# Fitting a nanobody to ribosomal protein L23

How does a binder grip a surface where oily side chains, charged groups and exposed backbone lie side by side? The oily parts reward burial, but a polar group that loses its water needs a new partner. That is the problem at this site on 50S ribosomal protein L23 from Katanobacteria, formed by the start of the chain, part of a helix and a nearby loop.

Target sequence: MIQKPIISEKSMRLATEQVYMFEVSIDSNKKTIANDIESLYGVKPSAVRVQKRIGKSKRVLRAKKTRQTKTRKFAYVVVPKGKSIPGFDKVLEVDETENNES

Starting nanobody: EVQLVESGGGLVQAGGSLRLSCVASGIIISNHNLAWYRQPPGNERDWVATIIEDLTFYADSVKGRFTVSRDNAKNTLYLQMNSLEPEDTATYYCWDDNNRIWGQGTLVTVSS

Backbone model:
């Protein structure tokens, strides 16, 4: 299941190369993600790659506690040339606050 | 039982406006990924608009004329259609991607 598009400088650059980054539910696979993209954007992907980010234990908070960060899953969706997923080329002007240009 | 029911379709003259509703029952759709599709007579179902949280997305053919929105209190998805053209004639369906269900559709006919 698609949870949200990932909008960042890196993902915007990927979008210019026909690759779109999304956060997806842990139980998603390439097939379900491809179906979701087609259903939600009307674009059939040519490829989908998934990446799982494993949660980490954090013990260093001096205050009082140990916490484990949540495991997350991401999808890189490739669309054919001549097609695009809307929202990656329009929304990006609002990220002036990220300010991580070197 | 989970259902989506579209309403608000009908016959309207070109240049007119119409608002479609899609009411969900058996589920809460406020956090769901939702879409509108349309199927012109004798053609395939075409994507029209999508709403994910507070982000909206539109097909080029309807951008600037159609607005998708939702009302969480009424558990309802809306499609406001303005400046209607004969090419907008179709059966309109709502889609809940979280549950992967279609509504039954509502017919919109735009006459010249």
């Amino acid at each position: 299941m698609i949870q949200k598009p990932i909008i960042s400088e890196k993902s915007m650059r990927l979008a210019t190369e026909q690759v779109y980054m999304f956060e997806v539910s842990i139980d998603s696979n390439k097939k379900t993600i491809a179906n979701d993209i087609e259903s939600l954007y009307g674009v059939k992907p040519s490829a989908v790659r998934v990446q799982k980010r494993i949660g980490k234990s954090k013990r260093v908070l001096r205050a009082k506690k140990t916490r484990q960060t949540k495991t997350r899953k991401f999808a890189y969706v490739v669309v054919p040339k001549g097609k695009s997923i809307p929202g990656f080329d329009k929304v990006l002007e609002v990220d002036e606050t990220e300010n991580n240009e070197s | 039982e989970v259902q989506l029911v579209e309403s608000g379709g009908g016959l309207v003259q070109a240049g007119g406006s119409l608002r479609l509703s899609c009411v969900a029952s058996g589920i809460i759709i406020s956090n769901h990924n939702l879409a509108w599709y349309r199927q012109p007579p004798g053609n395939e179902r075409d994507w029209v608009a999508t709403i994910i949280e507070d982000l909206t997305f539109y097909a080029d053919s309807v951008k600037g004329r159609f607005t998708v929105s939702r009302d969480n209190a009424k558990n309802t998805l809306y499609l406001q259609m303005n400046s209607l053209e004969p090419e907008d004639t179709a059966t309109y369906y709502c889609w809940d991607d979280n549950n992967r269900i279609w509504g039954q559709g509502t017919l919109v006919t735009v006459s010249s």

Every structure and binding outcome here is a computational prediction, not a measurement. Residues are numbered sequentially along each chain, without an antibody numbering scheme.

In the starting model, the nanobody meets the helix around target Leu40 with its framework and all three binding loops, CDR1 to CDR3. Every substitution is in the nanobody, and each mutant is built from and compared with the current lead, initially the starting design.

## Mutant 1

Does changing Ile52 to Phe, Leu55 to Asn and Asp97 to Glu help or hurt binding?

Prediction: It hurts, and the pose becomes uncertain. In CDR2, Ile52 grazes target Gln3 and Tyr41, while Leu55 rests on target Pro5, a nonpolar ring that may suit Asn poorly. In CDR3, Glu keeps the negative charge near target Asp36 on a longer arm.

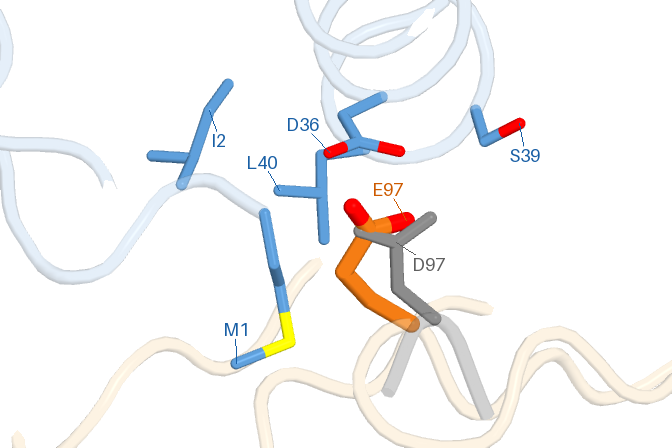
Asp97 to Glu near target Asp36, Ser39 and Leu40, with the old side chain gray, the new one orange and the target blue. Here and below, any dashes link polar atoms that lie close in one sampled model; the text follows the consensus of the predictions, so the two can differ.

## Mutant 2

Is changing Thr50 to Val, Ile52 to Ser and Asn98 to Ile bad news for binding?

Prediction: Yes, very bad news, with no reliable pose. Thr50 in CDR2 packs against target Leu40 and hydrogen-bonds to its backbone. Val has a similar shape but no hydroxyl, so that bond may be lost. Ser52 also removes nonpolar bulk, and Ile98 alters a CDR3 contact with target Met1.

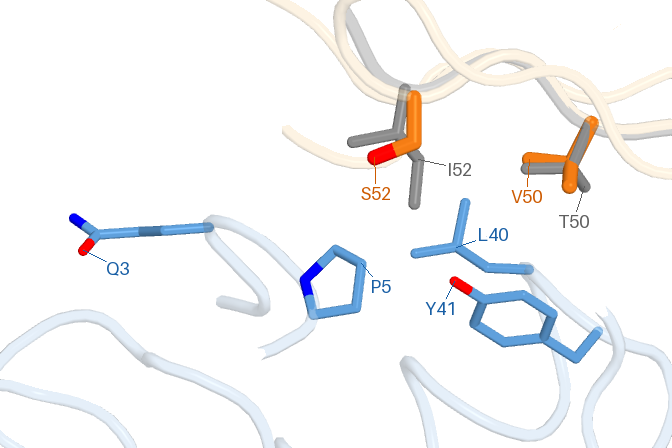
Thr50 to Val and Ile52 to Ser, overlaid on the earlier pose near target Gln3, Leu40 and Tyr41.

## Mutant 3

Is complex formation favoured by Thr50 to Val, Ile52 to Ala and Phe57 to Tyr?

Prediction: Strongly disfavoured, and the placement is doubtful. Phe57 in CDR2 lies against target Tyr41, Pro86 and Gly87, where Tyr's hydroxyl would need room and a partner. As in mutant 2, though, Thr50 loses its hydroxyl and Ile52 shrinks, which could be explanation enough.

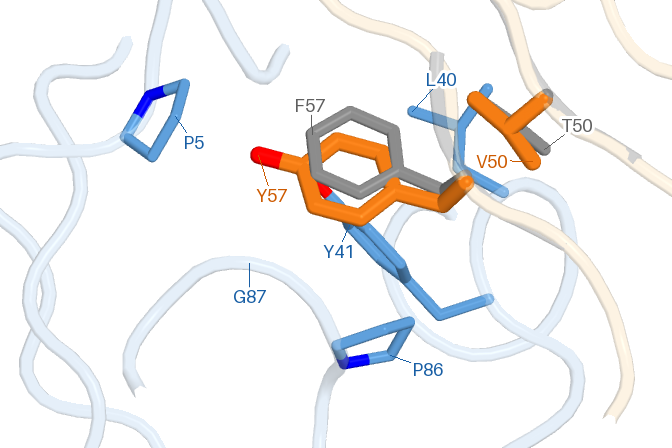
Phe57 to Tyr and Thr50 to Val, overlaid on the earlier pose near target Leu40, Tyr41 and Pro86.

## Mutant 4

Do Thr50 to Met, Ile52 to Ser and Asn98 to Phe help or hurt?

Prediction: They hurt badly, leaving no clear binding mode. Met's long side chain is an unlikely substitute for Thr's hydrogen bond to target Leu40. Ser52 and a bulky Phe98, replacing the contact with target Met1, may add to the cost.

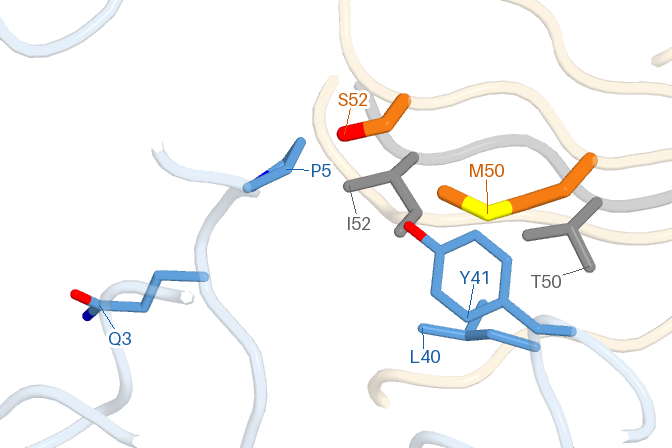
Thr50 to Met and Ile52 to Ser near target Gln3, Leu40 and Tyr41.

## Mutant 5

Are Thr50 to Leu and Arg100 to Glu bad news?

Prediction: Yes, by a wide margin, and the pose is unresolved. Arg100 in CDR3 forms a salt bridge with target Asp36, so Glu would turn attraction into repulsion. Leu50 also lacks Thr's hydroxyl, putting a second polar link at risk.

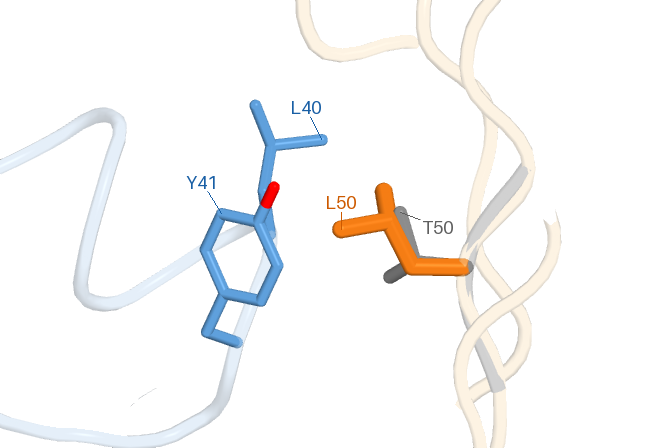
Thr50 to Leu, overlaid on the earlier pose near target Leu40 and Tyr41.

## Mutant 6

Do Phe57 to Pro and Asp97 to Pro favour the complex?

Prediction: They heavily disfavour it, and no convincing arrangement emerges. Phe57 covers target Tyr41 and Pro86, and Asp97 lies against target Asp36 and Leu40. Proline restricts the backbone and removes its amide hydrogen, so both binder loops may be distorted.

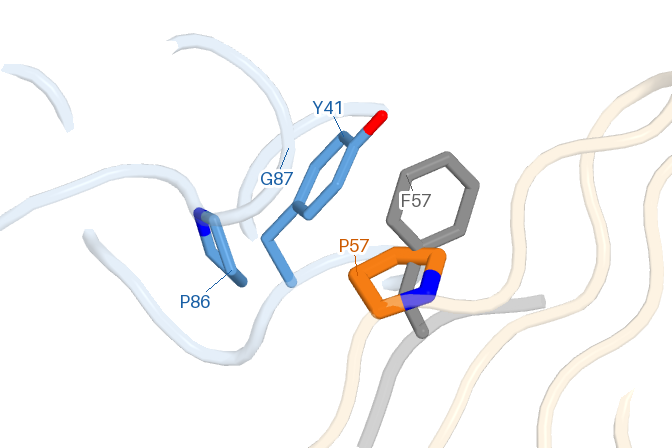
Phe57 to Pro near target Tyr41, Pro86 and Gly87.

## Mutant 7

Will Asn33 to Ser and Asp97 to Tyr help or hurt?

Prediction: They hurt greatly, with an uncertain pose. Asn33 in CDR1 hydrogen-bonds to the backbone of target Ile2 and touches target Leu40, and Ser may be too short to do both. Tyr97 removes a like charge near target Asp36 but needs much more space.

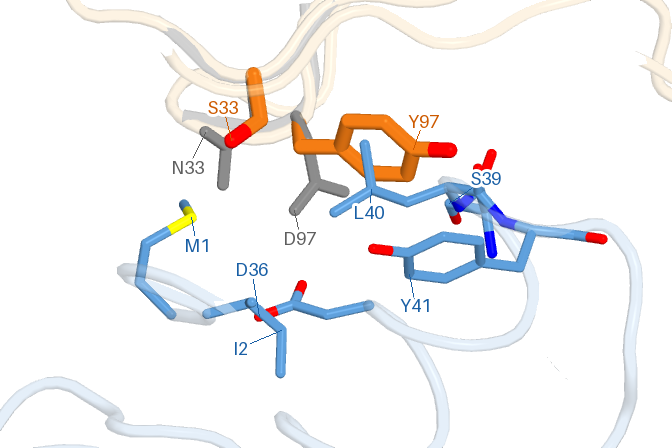
Asp97 to Tyr and Asn33 to Ser, overlaid on the earlier pose near target Ile2, Asp36 and Leu40.

## Mutant 8

Is it bad news to change Asn33 to Asp, Leu34 to Met and Asp97 to Met?

Prediction: Yes, the loss is large and the pose unreliable. Asp33 keeps Asn's shape but normally cannot donate a side-chain hydrogen bond, which the backbone of target Ile2 may need. Leu34 in CDR1 only brushes target Leu40, and removing the charge at binder position 97 brings no rescue.

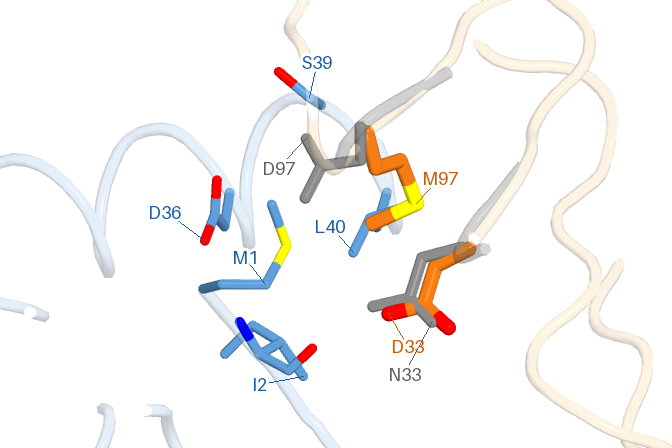
Asp97 to Met and Asn33 to Asp, overlaid on the earlier pose near target Ile2, Asp36 and Leu40.

## Mutant 9

Is association favoured by Asp97 to Ile and Arg100 to Thr?

Prediction: Sharply disfavoured, without a dependable pose. Both binder charges near target Asp36 disappear. Any relief from repulsion may be outweighed by losing the salt bridge, or branched Ile may fit badly against the target helix.

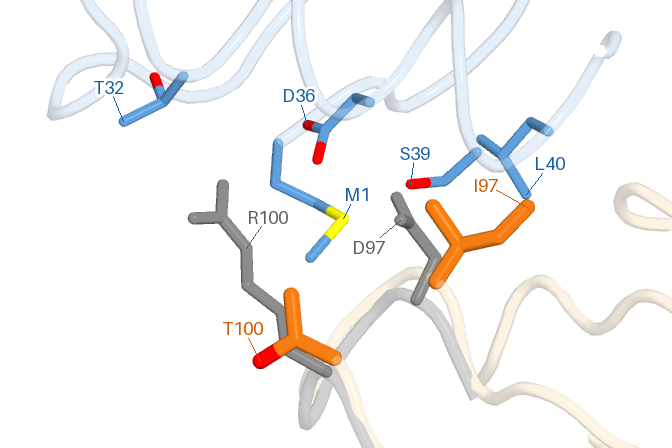
Asp97 to Ile and Arg100 to Thr, overlaid on the earlier pose near target Asp36, Ser39 and Leu40.

## Mutant 10

Do Glu53 to Asn, Phe57 to Leu and Asn99 to Thr help or hurt?

Prediction: They hurt, and the placement is unclear. Glu53 in CDR2 just reaches target Gln3, and Asn99 in CDR3 has no stable contact. Suspicion falls on Leu57, which may fit differently against target Tyr41 and Pro86, though it is not tested alone.

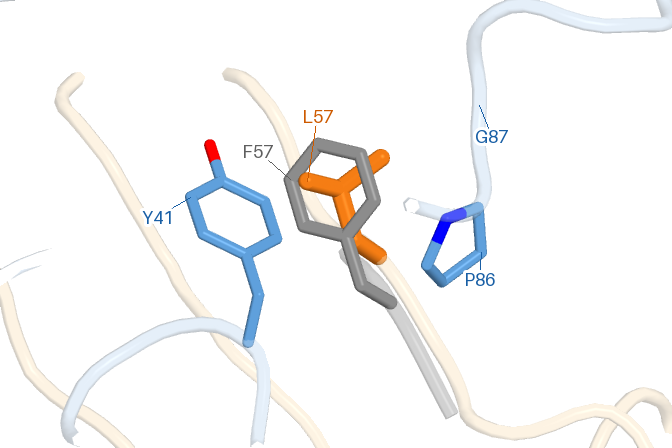
Phe57 to Leu near target Tyr41, Pro86 and Gly87.

## Mutant 11

Are Leu34 to His and Leu55 to Phe bad news?

Prediction: No, very good news, and this mutant becomes the current lead. His34, like Leu before it, only brushes target Leu40. Phe55 keeps the contact with target Pro5, and aromatic faces often pack well against proline rings. Binder Phe57 now reaches that proline too, and binder Asp97 gains a hydrogen bond to target Ser39. The interface may have settled more snugly, but neither substitution can claim the credit alone. Both carry forward.

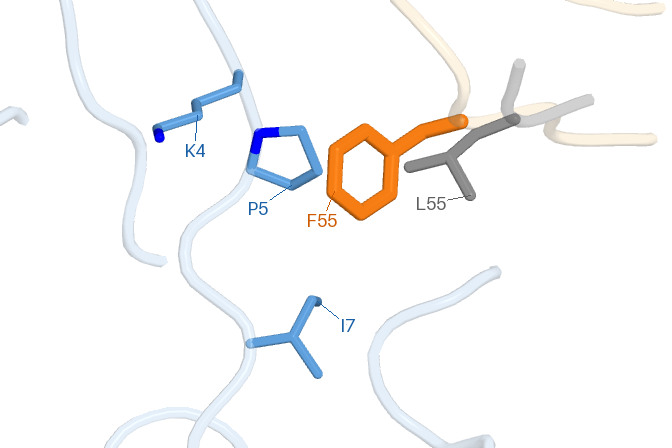
Leu55 to Phe near target Lys4, Pro5 and Ile7.

## Mutant 12

Is the complex favoured by Phe57 to Ile, Asp97 to His and Arg100 to Gln?

Prediction: Strongly disfavoured, with the pose in doubt. Neutral Gln cannot replace the salt bridge to target Asp36, and His may not preserve the new hydrogen bond to target Ser39. Ile57 also gives up the ring that touches target Pro5, Tyr41, Pro86 and Gly87.

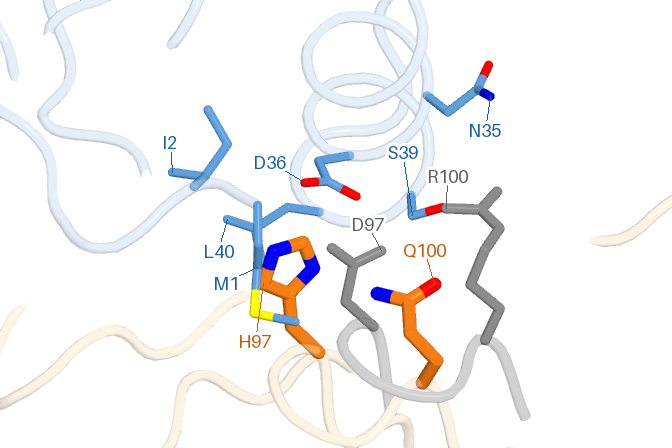
Asp97 to His and Arg100 to Gln near target Asp36, Ser39 and Leu40.

## Mutant 13

Does changing Phe55 to Leu and Asp97 to Met help or hurt?

Prediction: It hurts severely, and no trustworthy pose remains. Leu55 restores the original partner for target Pro5, while Met97 removes the carboxylate near target Ser39. Keeping binder His34 is not enough to offset the pair.

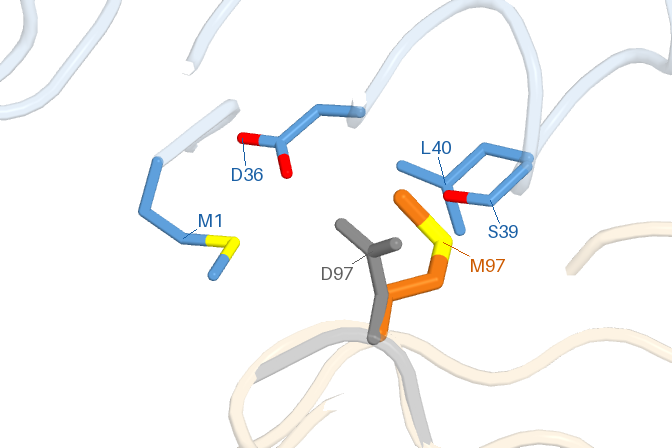
Asp97 to Met, overlaid on the earlier pose near target Asp36, Ser39 and Leu40.

## Mutant 14

Are Phe55 to Ile, Phe57 to Leu and Asp97 to Ser bad news?

Prediction: Yes, very much so, and the binding mode is unsettled. Both aromatic rings against target Pro5 are gone. Ser97 can still form hydrogen bonds, but may not reach target Ser39 as Asp does.

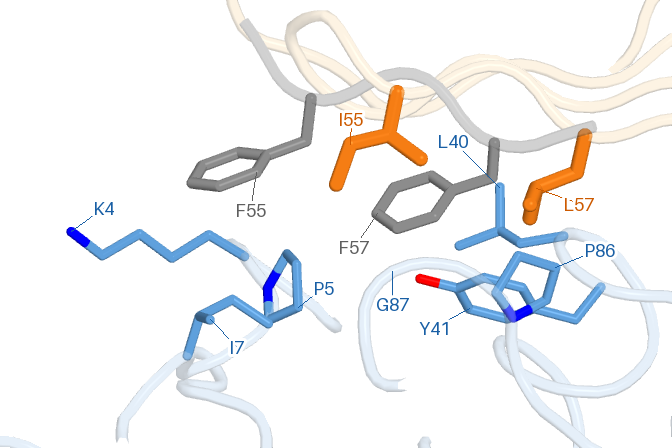
Phe57 to Leu and Phe55 to Ile near target Pro5, Tyr41 and Pro86.

## Mutant 15

Is complex formation favoured by Ser30 to Arg, Glu53 to Ser and Phe57 to Val?

Prediction: Favoured, and all three substitutions pass into the new current lead. Position 30 in CDR1 makes no lasting contact before or after. Glu53 lies against target Lys4 in the previous lead, whereas Ser only skims target Gln3. Val57 keeps target Tyr41 and Pro86 but lets go of target Pro5 and Gly87.

Meanwhile, binder Ile52 now packs against target Tyr41, and framework Trp47 loses its packing on target Leu40 while keeping its hydrogen bond. A compact Val may let CDR2 reseat, though the contacts do not establish the source of the gain.

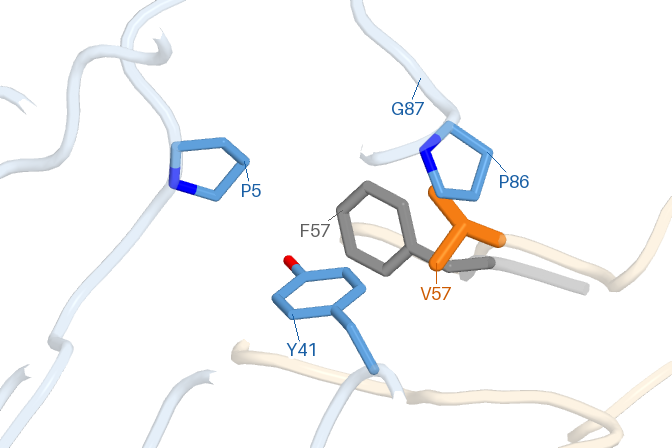
Phe57 to Val near target Pro5, Tyr41, Pro86 and Gly87.

## Mutant 16

Do Thr50 to Trp and Asp97 to Gln help or hurt?

Prediction: They hurt a great deal, leaving the pose uncertain. Both original residues touch target Leu40 and make hydrogen bonds, Thr50 to its backbone and Asp97 to target Ser39. The larger replacements can hydrogen-bond too, but probably not with the same geometry.

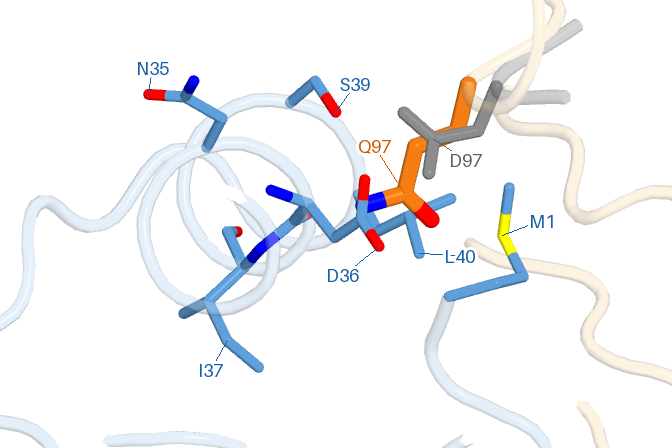
Asp97 to Gln, overlaid on the earlier pose near target Asp36, Ser39 and Leu40.

## Mutant 17

Is changing Ile52 to Leu, Val57 to Ile and Asp97 to Gly bad news?

Prediction: Yes, the drop is steep and the placement unreliable. In the current lead, Ile52 nestles against target Ile2, Leu40 and Tyr41, with Val57 also on target Tyr41. Different branching or an extra carbon could upset that fit. Gly97, however, deletes an entire contacting side chain, so the subtler swaps may be blameless.

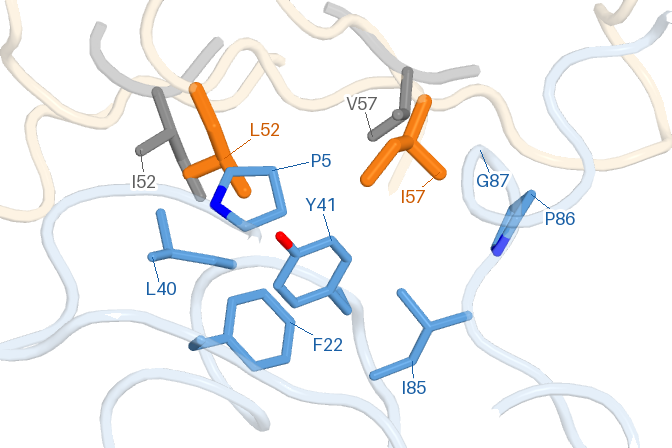
Ile52 to Leu and Val57 to Ile near target Leu40, Tyr41 and Pro86.

## Mutant 18

Do His34 to Leu, Phe55 to Ile and Val57 to Leu favour the complex?

Prediction: They strongly disfavour it, and no firm pose appears. Leu34 reverses a change at the fringe of target Leu40, Ile55 removes the aromatic face from target Pro5, and Leu57 adds bulk by target Tyr41 and Pro86. All three are hydrophobic, which suggests that oiliness alone is insufficient.

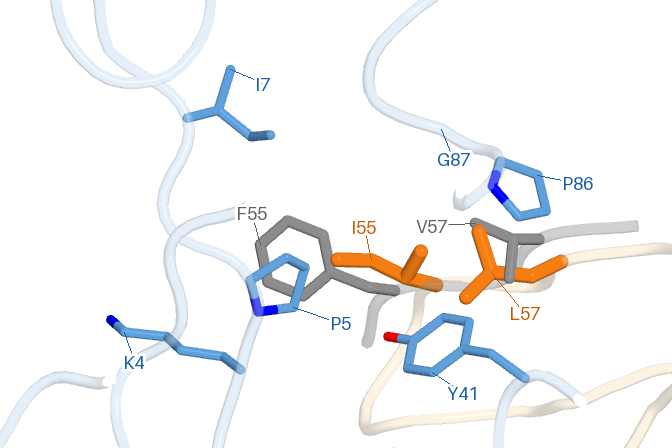
Val57 to Leu and Phe55 to Ile near target Pro5, Tyr41 and Pro86.

## Mutant 19

Will Ser53 to Asp and Phe55 to Trp help or hurt?

Prediction: They hurt, so the current lead stays. Trp55 keeps target Pro5 and reaches target Ile7 as well, while Asp53 loses Ser's light touch on target Gln3. The extra packing does not yield a better design, and the contacts do not explain why.

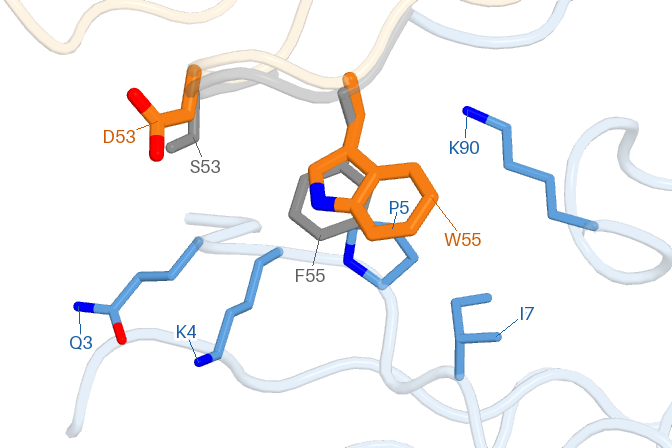
Phe55 to Trp and Ser53 to Asp near target Gln3, Pro5 and Ile7.

## The resulting design

The best design is mutant 15, which carries Ser30 to Arg, Leu34 to His, Glu53 to Ser, Leu55 to Phe and Phe57 to Val. It is predicted to bind far better than the start, with a confidently modelled interface.

Final nanobody: EVQLVESGGGLVQAGGSLRLSCVASGIIIRNHNHAWYRQPPGNERDWVATIISDFTVYADSVKGRFTVSRDNAKNTLYLQMNSLEPEDTATYYCWDDNNRIWGQGTLVTVSS

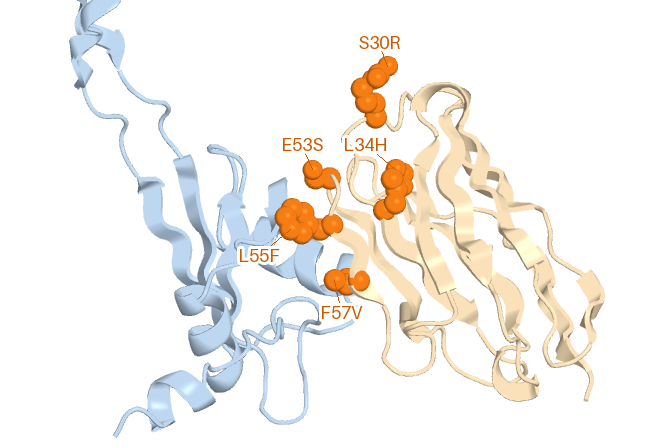
The final complex, with the target pale blue, the binder pale orange and side chains that differ from the start as orange spheres.

## What this target wants

The predictions favour short polar side chains around target Leu40. Binder Thr50 hydrogen-bonds to its backbone, and binder Asn33 touches it while bonding to the backbone of target Ile2. Framework Tyr37 and Trp47, never varied, bond to the backbone of target Glu38, Ser39 and Leu40.

In CDR3, they favour Arg100 for its salt bridge to target Asp36, and Asp97, which joins Trp95 in hydrogen-bonding to target Ser39. Asp97 looks like a flaw beside another acid, yet every mutant replacing it fares worse. Binder Asn98 adds a contact with target Met1.

In CDR2, they favour carefully sized nonpolar groups: Phe55 on target Pro5, Ile52 against target Ile2, Leu40 and Tyr41, and Val57 against target Tyr41 and Pro86.

Because substitutions always come in combination, each preference is an inference. On these predictions, avoid nonpolar replacements for Thr50, changes to Asn33 or Asp97, loss of the positive charge at Arg100, and added bulk merely for the sake of more contact.